# Reshaping a nanobody's interface with an MmcQ/YjbR family protein

Target, an MmcQ/YjbR family DNA-binding protein from Lactobacillaceae: MKIKDQVLEYIKTEYGEEITFPFKKFPEDGVFRHSDHGKWFALIMTISADKIGLDSNEKLDILDVKVDPEILGSLRKDEGFYPGYHMNKDYWITIVLDSTVSLDKITPLIDMSFELTK

Starting nanobody, the binder: EVQLVESGGGLVQPGGSLRLSCAASGGFSEYTQMGWFRQAPGKEREFVAAIGVFSDFRAYADSVKGRFTISADNSKNTAYLQMNSLKPEDTAVYYCAKMSYGDYNDWGQGTLVTVSS

The predicted pose of the binder on its target:
């Protein structure tokens, strides 16, 4: 099972939320919302790797989550983490979903995002 | 930059209806979500309804489900809240909010709804 599928399953199991694709012009941009007020707590997109500054045109699955700004700088130094793509980089971080970052590290960050956007 | 202007509030008897409007000066983008919130005297602001303006996403607070309907007219950059079967408990100042990129960043000044006999 790909790490992306494990993330989708985690959010469904833990929060009862399913990904939606609300953008006609960007049909591959998926969003997880709080169903009780609509704020976003995660995005999943498929992008070319050069969009996050890598020397490759490889297609990557990415996850955007909101994080505590206090830890943002240190997270950006870790492999597989990048400034938030398409989101406010002062609060959001991008995680490449290619198993570079383990699920055990990803899920606490999803939980943090869910709490920060409640 | 963005101005949100609510209108349509007023005094109405229990069981009555009102339609609130929220005109957004900055326009809608594909990421735009509009929401309605309300604040009764002495209480915290609470969520009422939300709509993704280019999607089927809609959400309602449990207290208004089946009575309130949110909609949007993208050509007019306007969101609406149709409030039916109004109760005294719905008395509040109703605020429109605009979400850009996942958070409600822009807020209107509010329109008062009073439900009283």
């Amino acid at each position: 099972m790909k790490i992306k599928d494990q993330v989708l399953e985690y959010i469904k199991t833990e929060y009862g939320e399913e990904i939606t694709f609300p953008f006609k012009k960007f049909p591959e941009d998926g969003v997880f919302r709080h169903s009780d007020h609509g704020k976003w707590f995660a995005l999943i997109m498929t992008i070319s790797a050069d969009k996050i500054g890598l020397d490759s045109n490889e297609k990557l699955d990415i996850l955007d989550v909101k994080v505590d700004p206090e830890i943002l700088g240190s997270l950006r130094k870790d492999e597989g983490f990048y400034p938030g793509y398409h989101m406010n980089k002062d609060y959001w971080i991008t995680i490449v979903l290619d198993s570079t970052v383990s699920l055990d590290k990803i899920t606490p960050l999803i939980d943090m995002s869910f709490e920060l956007t409640k | 930059e963005v101005q949100l202007v609510e209108s349509g509030g007023g005094l109405v008897q229990p069981g009555g209806s009102l339609r609130l409007s929220c005109a957004a000066s900055g326009g809608f983008s594909e990421y735009t979500q509009m929401g309605w919130f309300r604040q009764a005297p002495g209480k915290e602001r609470e969520f009422v309804a939300a709509i993704g303006v280019f999607s089927d996403f809609r959400a309602y607070a449990d207290s208004v489900k089946g009575r309130f309907t949110i909609s949007a007219d993208n050509s007019k950059n306007t969101a609406y809240l149709q409030m039916n079967s109004l109760k005294p408990e719905d008395t509040a100042v109703y605020y429109c909010a605009k979400m850009s990129y996942g958070d409600y960043n822009d807020w209107g000044q509010g329109t008062l709804v009073t439900v009283s006999s």

The target site combined strand residues D29, R33 and K66 with loops spanning P22 to F26, D36 to W40, and H86 to M87. The binder approached it with all three CDR loops and framework residue F47. Numbering is sequential along each chain, without an antibody scheme.

Every structure and outcome here was computed, and none was tested experimentally. Each step made paired substitutions in the template, the best binder so far, so neither substitution can be credited alone.

## 1. Positions 99 and 101

In CDR3, binder M99 lay against target G38, K39 and W40, and Y101 against target M87. Consider M to G at position 99 with Y to F at position 101, which worsened predicted binding. F101 reached target W40, H86 and M87, but G99 made no lasting contact, and binder Q33 lost its hydrogen bond to target R33. Glycine may have loosened the loop.

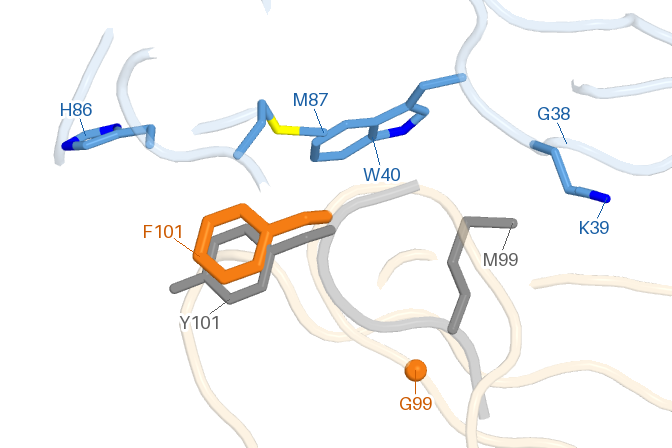
M99G and Y101F near target G38, K39, W40, H86 and M87, with old side chains gray, new ones orange and target residues blue. The close-ups each come from a single predicted structure, whose polar contacts are dashed; some don't hold up in repeat predictions, and the text doesn't count them.

## 2. Positions 31 and 57

The substitutions were Y to A at position 31 and F to G at position 57. In CDR1, Y31 had touched target F23 and W40 and hydrogen-bonded to D29 and H86; in CDR2, F57 had covered target R33 and G38. The modelled complex was likely looser than the template's. No reliable pose emerged, plausibly because both aromatic rings were gone.

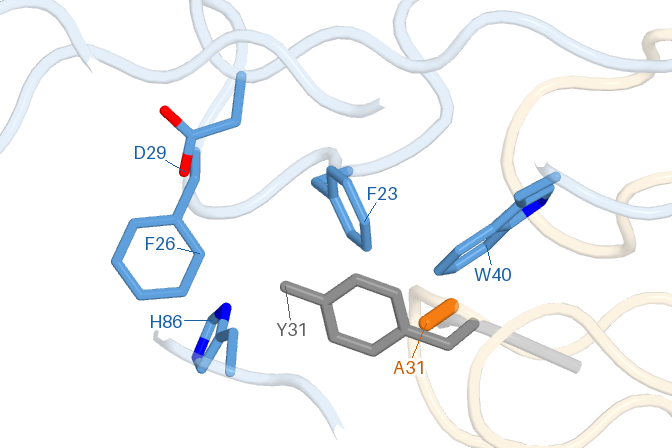
Y31A beside target F23, D29, W40 and H86.

## 3. Positions 31 and 102

Next came Y to L at position 31, replacing that same tyrosine, and G to L at position 102, whose backbone hydrogen-bonded to that of target W40. The prediction, in short: much weaker binding. The binder's placement was uncertain. Leucine lacks tyrosine's hydroxyl and may have crowded the backbone pairing at 102.

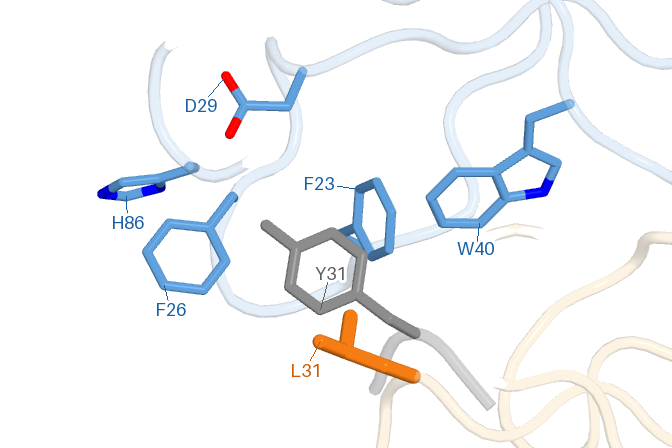
Y31L beside target F23, D29, W40 and H86.

## 4. Positions 57 and 101

This step made F to Y at position 57, over target R33 and G38, and Y to L at position 101, against target M87. Predicted affinity increased, and this variant became the template. Y57 kept R33, L101 nestled against target W40, H86 and M87, and binder E30 gained a hydrogen bond to the target's K24 backbone. Leucine may have suited this largely nonpolar patch, although F101 had also reached it in step 1.

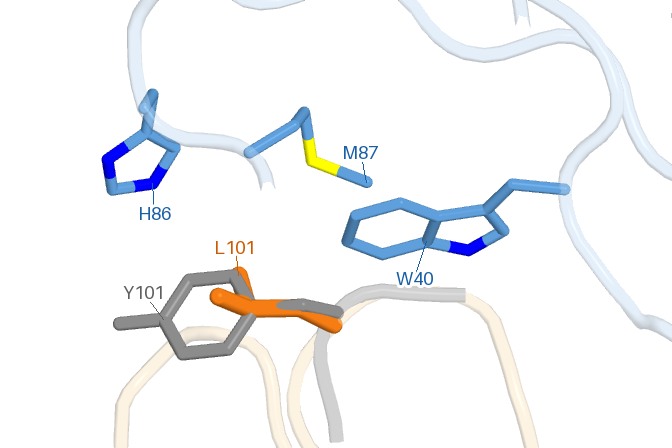
Y101L with target W40, H86 and M87.

## 5. Positions 55 and 57

Binder S55 touched target P22, and Y57 rested on target R33. The predicted effect of S to W at position 55 with Y to F at position 57 was strongly detrimental. W55 added target F23 and F57 kept R33, but binder E30 lost F23 and its hydrogen bonds to the target's K24 and K25 backbone. The bulky indole perhaps displaced CDR1.

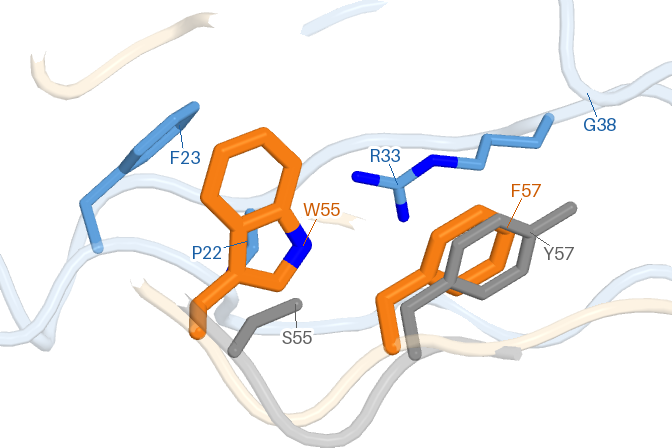
S55W and Y57F near target P22, F23, R33 and G38.

## 6. Positions 30 and 59

Binder E30 lay along target F23, K25 and F26, hydrogen-bonding to the K24 and K25 backbone; A59 had no stable partner. Consider E to W at position 30 with A to Y at position 59, which greatly worsened predicted binding. W30 retained only target K25 and F26. Y59 hydrogen-bonded to target R33, and binder D56 formed a salt bridge with target K24, but such gains apparently could not replace glutamate's grip on the backbone.

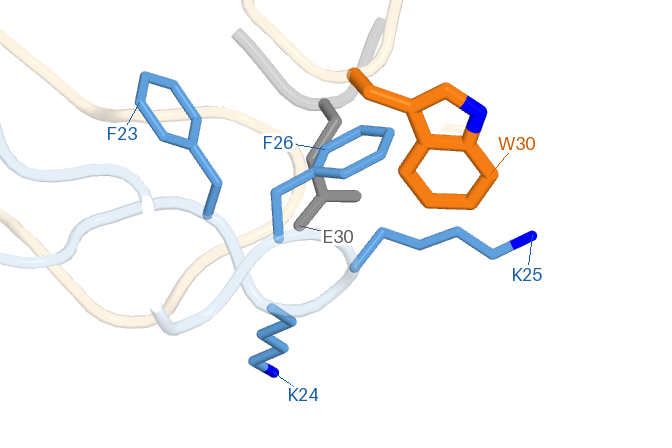
E30W against target F23, K24, K25 and F26.

## 7. Positions 50 and 103

The substitutions were A to K at position 50, which grazed target H37, and D to W at position 103, which formed a salt bridge with target K39. The modelled complex was likely far looser than the template's, and no convincing arrangement was found. Removing an acid and adding a base probably suited this lysine-bearing surface poorly.

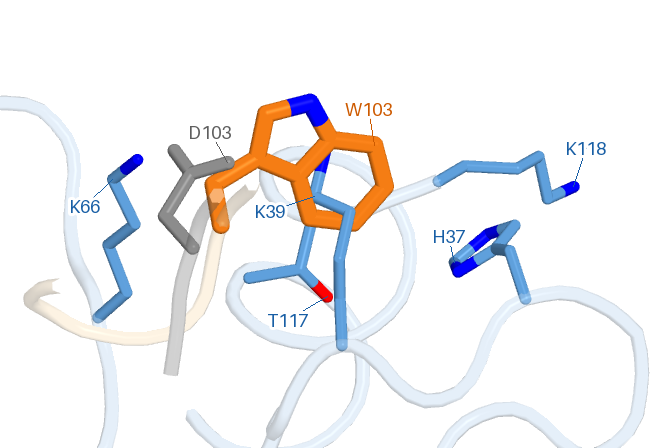
D103W, overlaid on the template's pose, near target H37, K39 and K66.

## 8. Positions 57 and 104

Here Y to D at position 57 accompanied Y to L at position 104. Y57 had rested on target R33, while Y104 had lain against target K39 and hydrogen-bonded to the H37 backbone. In brief, much worse binding was expected. The pose was unresolved. Aspartate might have complemented arginine, but losing the broad rings and the hydrogen bond from 104 probably mattered more.

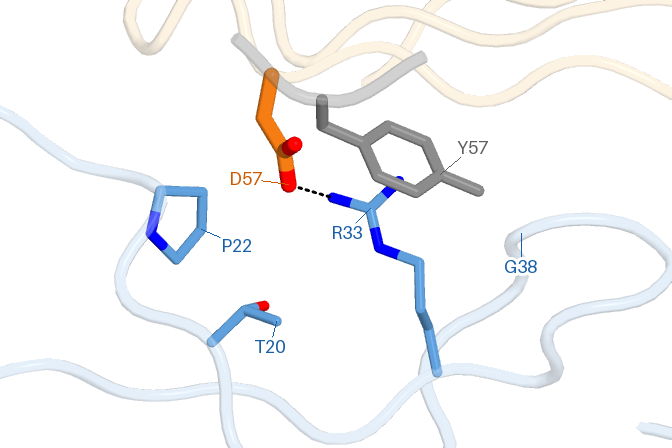
Y57D near target P22, R33 and G38.

## 9. Positions 100 and 101

Binder S100 had no persistent contact, while L101 touched target W40, H86 and M87. After S to L at position 100 and L to M at position 101, computed affinity decreased. L100 found no partner, and M101 kept only M87, suggesting that hydrophobicity without the matching shape was insufficient.

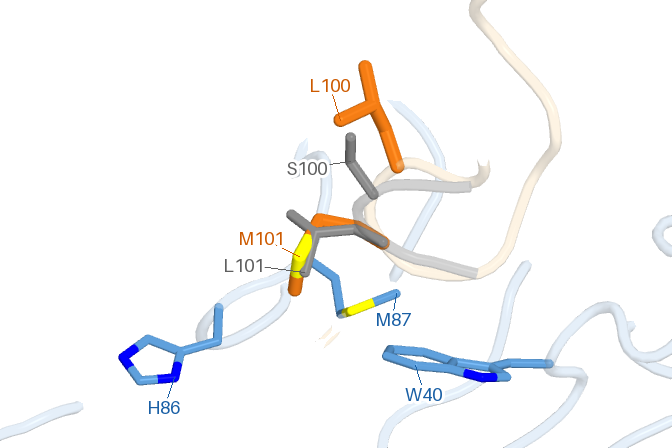
S100L and L101M near target W40, H86 and M87.

## 10. Positions 101 and 102

This step made L to I at position 101, on that same patch, and G to H at position 102, paired with the target's W40 backbone. The predicted effect was severely unfavorable, with no dependable pose. As in step 3, a side chain at 102 may have obstructed the close approach; isoleucine's branching could also have constrained the loop.

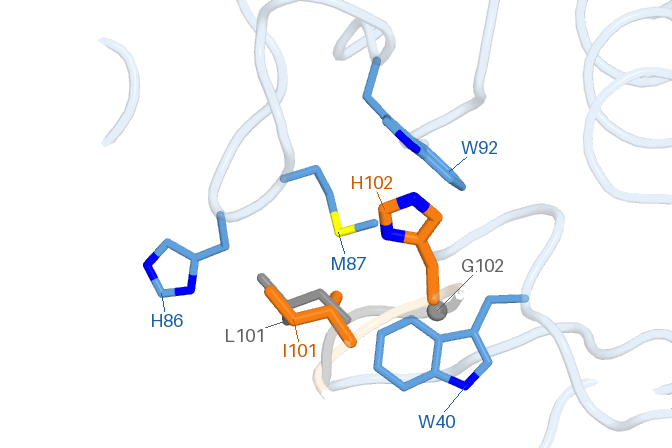
L101I and G102H near target W40, H86 and M87.

## 11. Positions 57 and 101

Binder Y57 covered target R33, and L101 met target W40, H86 and M87. Consider Y to K at position 57 with L to K at position 101, which weakened predicted binding. K57 made no sustained contact, perhaps repelled by R33. K101 kept M87 and hydrogen-bonded to the H86 backbone but left W40, and binder E30 lost its bonds to the target backbone.

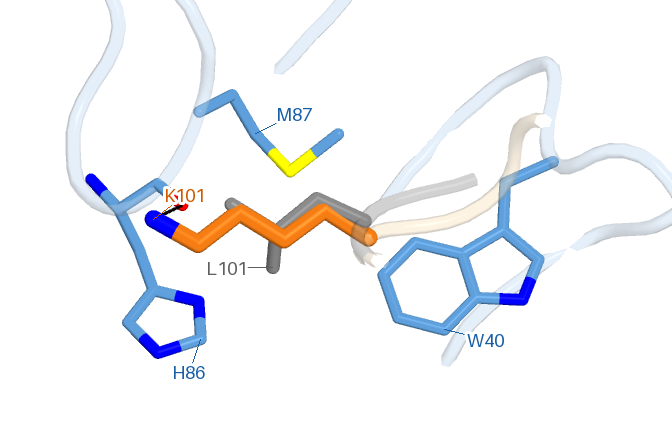
L101K with target W40, H86 and M87.

## 12. Positions 57 and 101

The same residues, with the same partners, underwent Y to F at position 57 and L to F at position 101. The modelled complex was likely less tight than the template's. F57 touched target R33 and G38, while F101 held only M87. Since F101 had reached further in step 1, its fit seemed to depend on its surroundings.

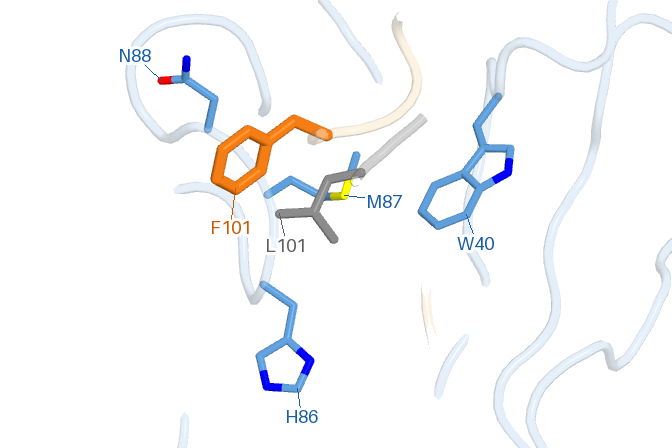
L101F with target W40, H86 and M87.

## 13. Positions 31 and 103

Next were Y to F at position 31 and D to S at position 103. Y31 had touched target F23, F26, W40 and H86, hydrogen-bonding to D29 and H86; D103 had paired with target K39. The short forecast: far poorer binding. F31 kept only F23 and F26, and S103 merely brushed K39. The hydroxyl and the negative charge had probably served as anchors.

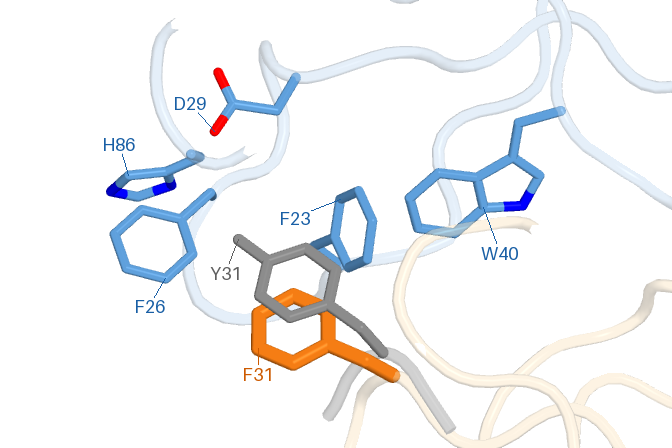
Y31F among target F23, F26, D29, W40 and H86.

## 14. Positions 54 and 104

Binder F54 skimmed target P22 and K24, and Y104 engaged target K39 and the H37 backbone. Following F to N at position 54 and Y to T at position 104, predicted affinity fell sharply. The binder could not be placed with confidence. Threonine has a hydroxyl but probably lacked tyrosine's reach.

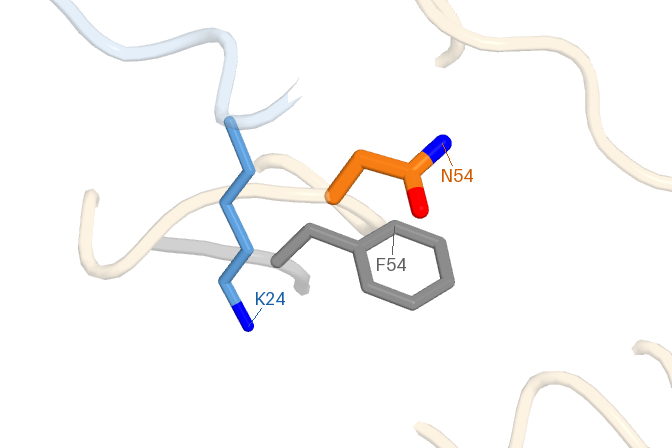
F54N beside target K24.

## 15. Positions 54 and 55

This step combined F to G at position 54, lightly touching target P22 and K24, with S to T at position 55, against P22. The computed effect on binding was detrimental. G54 still grazed K24 and T55 kept P22, but binder Y31 lost its hydrogen bond to target D29. The local contacts explained little; the effect may have been indirect.

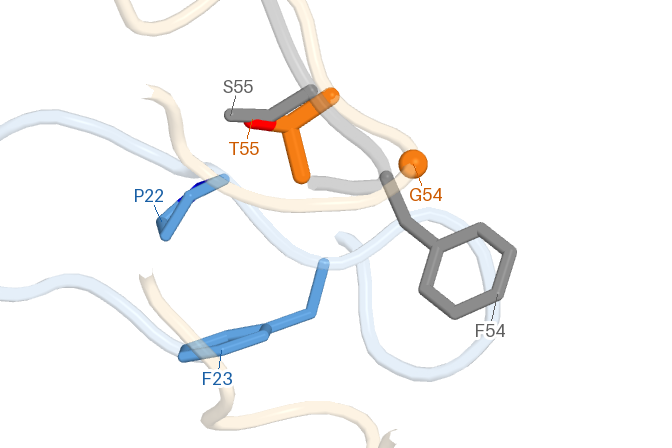
F54G and S55T near target P22 and F23.

## 16. Positions 57 and 99

In the template, Y57 leaned on target R33 and M99 on target K39. Consider Y to F at position 57 with M to G at position 99, which made predicted binding much worse. No trustworthy pose remained. Each substitution had appeared in weaker variants before, and the lost hydroxyl or a more flexible CDR3 could have contributed.

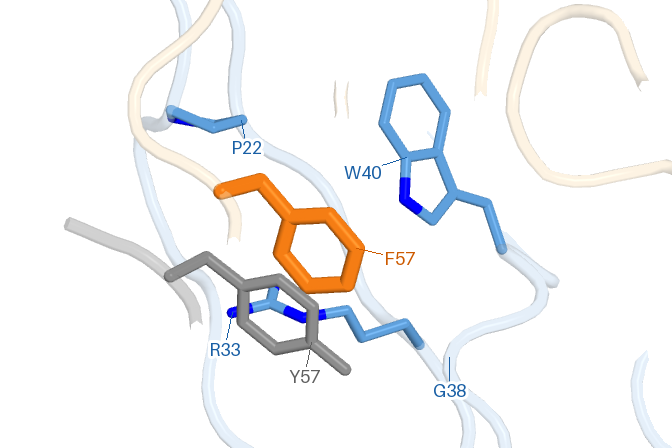
Y57F near target P22, R33, G38 and W40.

## 17. Positions 33 and 54

The substitutions were Q to F at position 33, which hydrogen-bonded to target R33 and the G38 backbone, and F to M at position 54, at the edge of target P22 and K24. The modelled complex was likely much looser than the template's. F33 touched target P22 and R33 without those bonds, and M54's backbone bonded to target K24. Binder Y31 lost target D29 and W40, suggesting that the ring at 33 unsettled CDR1.

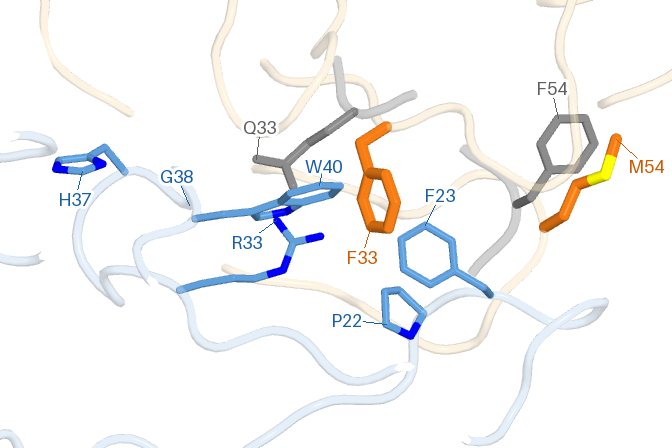
Q33F and F54M near target P22, F23, R33 and G38.

## 18. Positions 55 and 99

Binder S55 touched target P22, and M99 touched target K39. The short version for S to Q at position 55 with M to S at position 99: better predicted binding, making this the new template. Q55 kept P22, added target F23 and hydrogen-bonded to target R33, probably helped by its length and amide tip. S99 had no regular partner, so methionine's contact appeared dispensable, and glycine's earlier showing may have reflected flexibility.

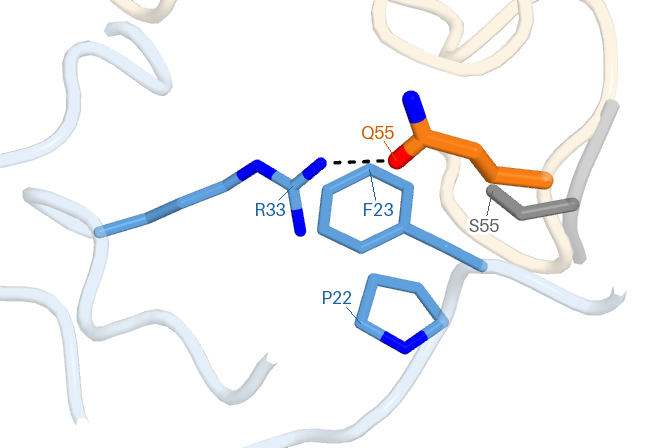
S55Q with target P22, F23 and R33.

## What the predictions favored

The best design overall carried Q55, Y57, S99 and L101, from steps 4 and 18. It was predicted to bind far better than the starting nanobody, though its modelled interface was only moderately certain.

Final sequence: EVQLVESGGGLVQPGGSLRLSCAASGGFSEYTQMGWFRQAPGKEREFVAAIGVFQDYRAYADSVKGRFTISADNSKNTAYLQMNSLKPEDTAVYYCAKSSLGDYNDWGQGTLVTVSS

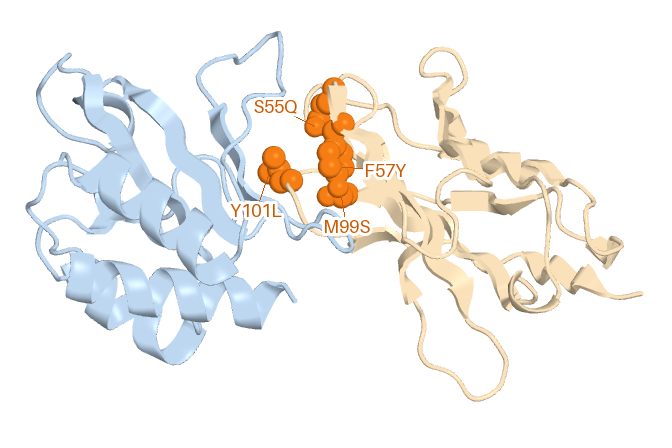
The final complex, with the target pale blue, the binder pale orange and side chains differing from the start as orange spheres.

In CDR1, the predictions favored glutamate at 30 for the target's K24 backbone, tyrosine at 31 to meet the aromatic cluster while bonding to target D29 and H86, and glutamine at 33 for target R33 and G38. In CDR2, they favored glutamine at 55 and tyrosine at 57 around target R33. Framework F47, against target D36 and H37, was never varied.

In CDR3, they favored leucine at 101 for target W40, H86 and M87, glycine at 102 for backbone pairing with W40, aspartate at 103 for target K39 and K66, and tyrosine at 104 for target H37 and K39. Serine was acceptable at 99.

With the caution that substitutions always came in pairs, the predictions argued against large aromatics at binder positions 30, 33 and 55, charges at 57, replacing F54, glycine at 99, bulk at 102, and giving up the acid at 103 or the tyrosines at 31 and 104.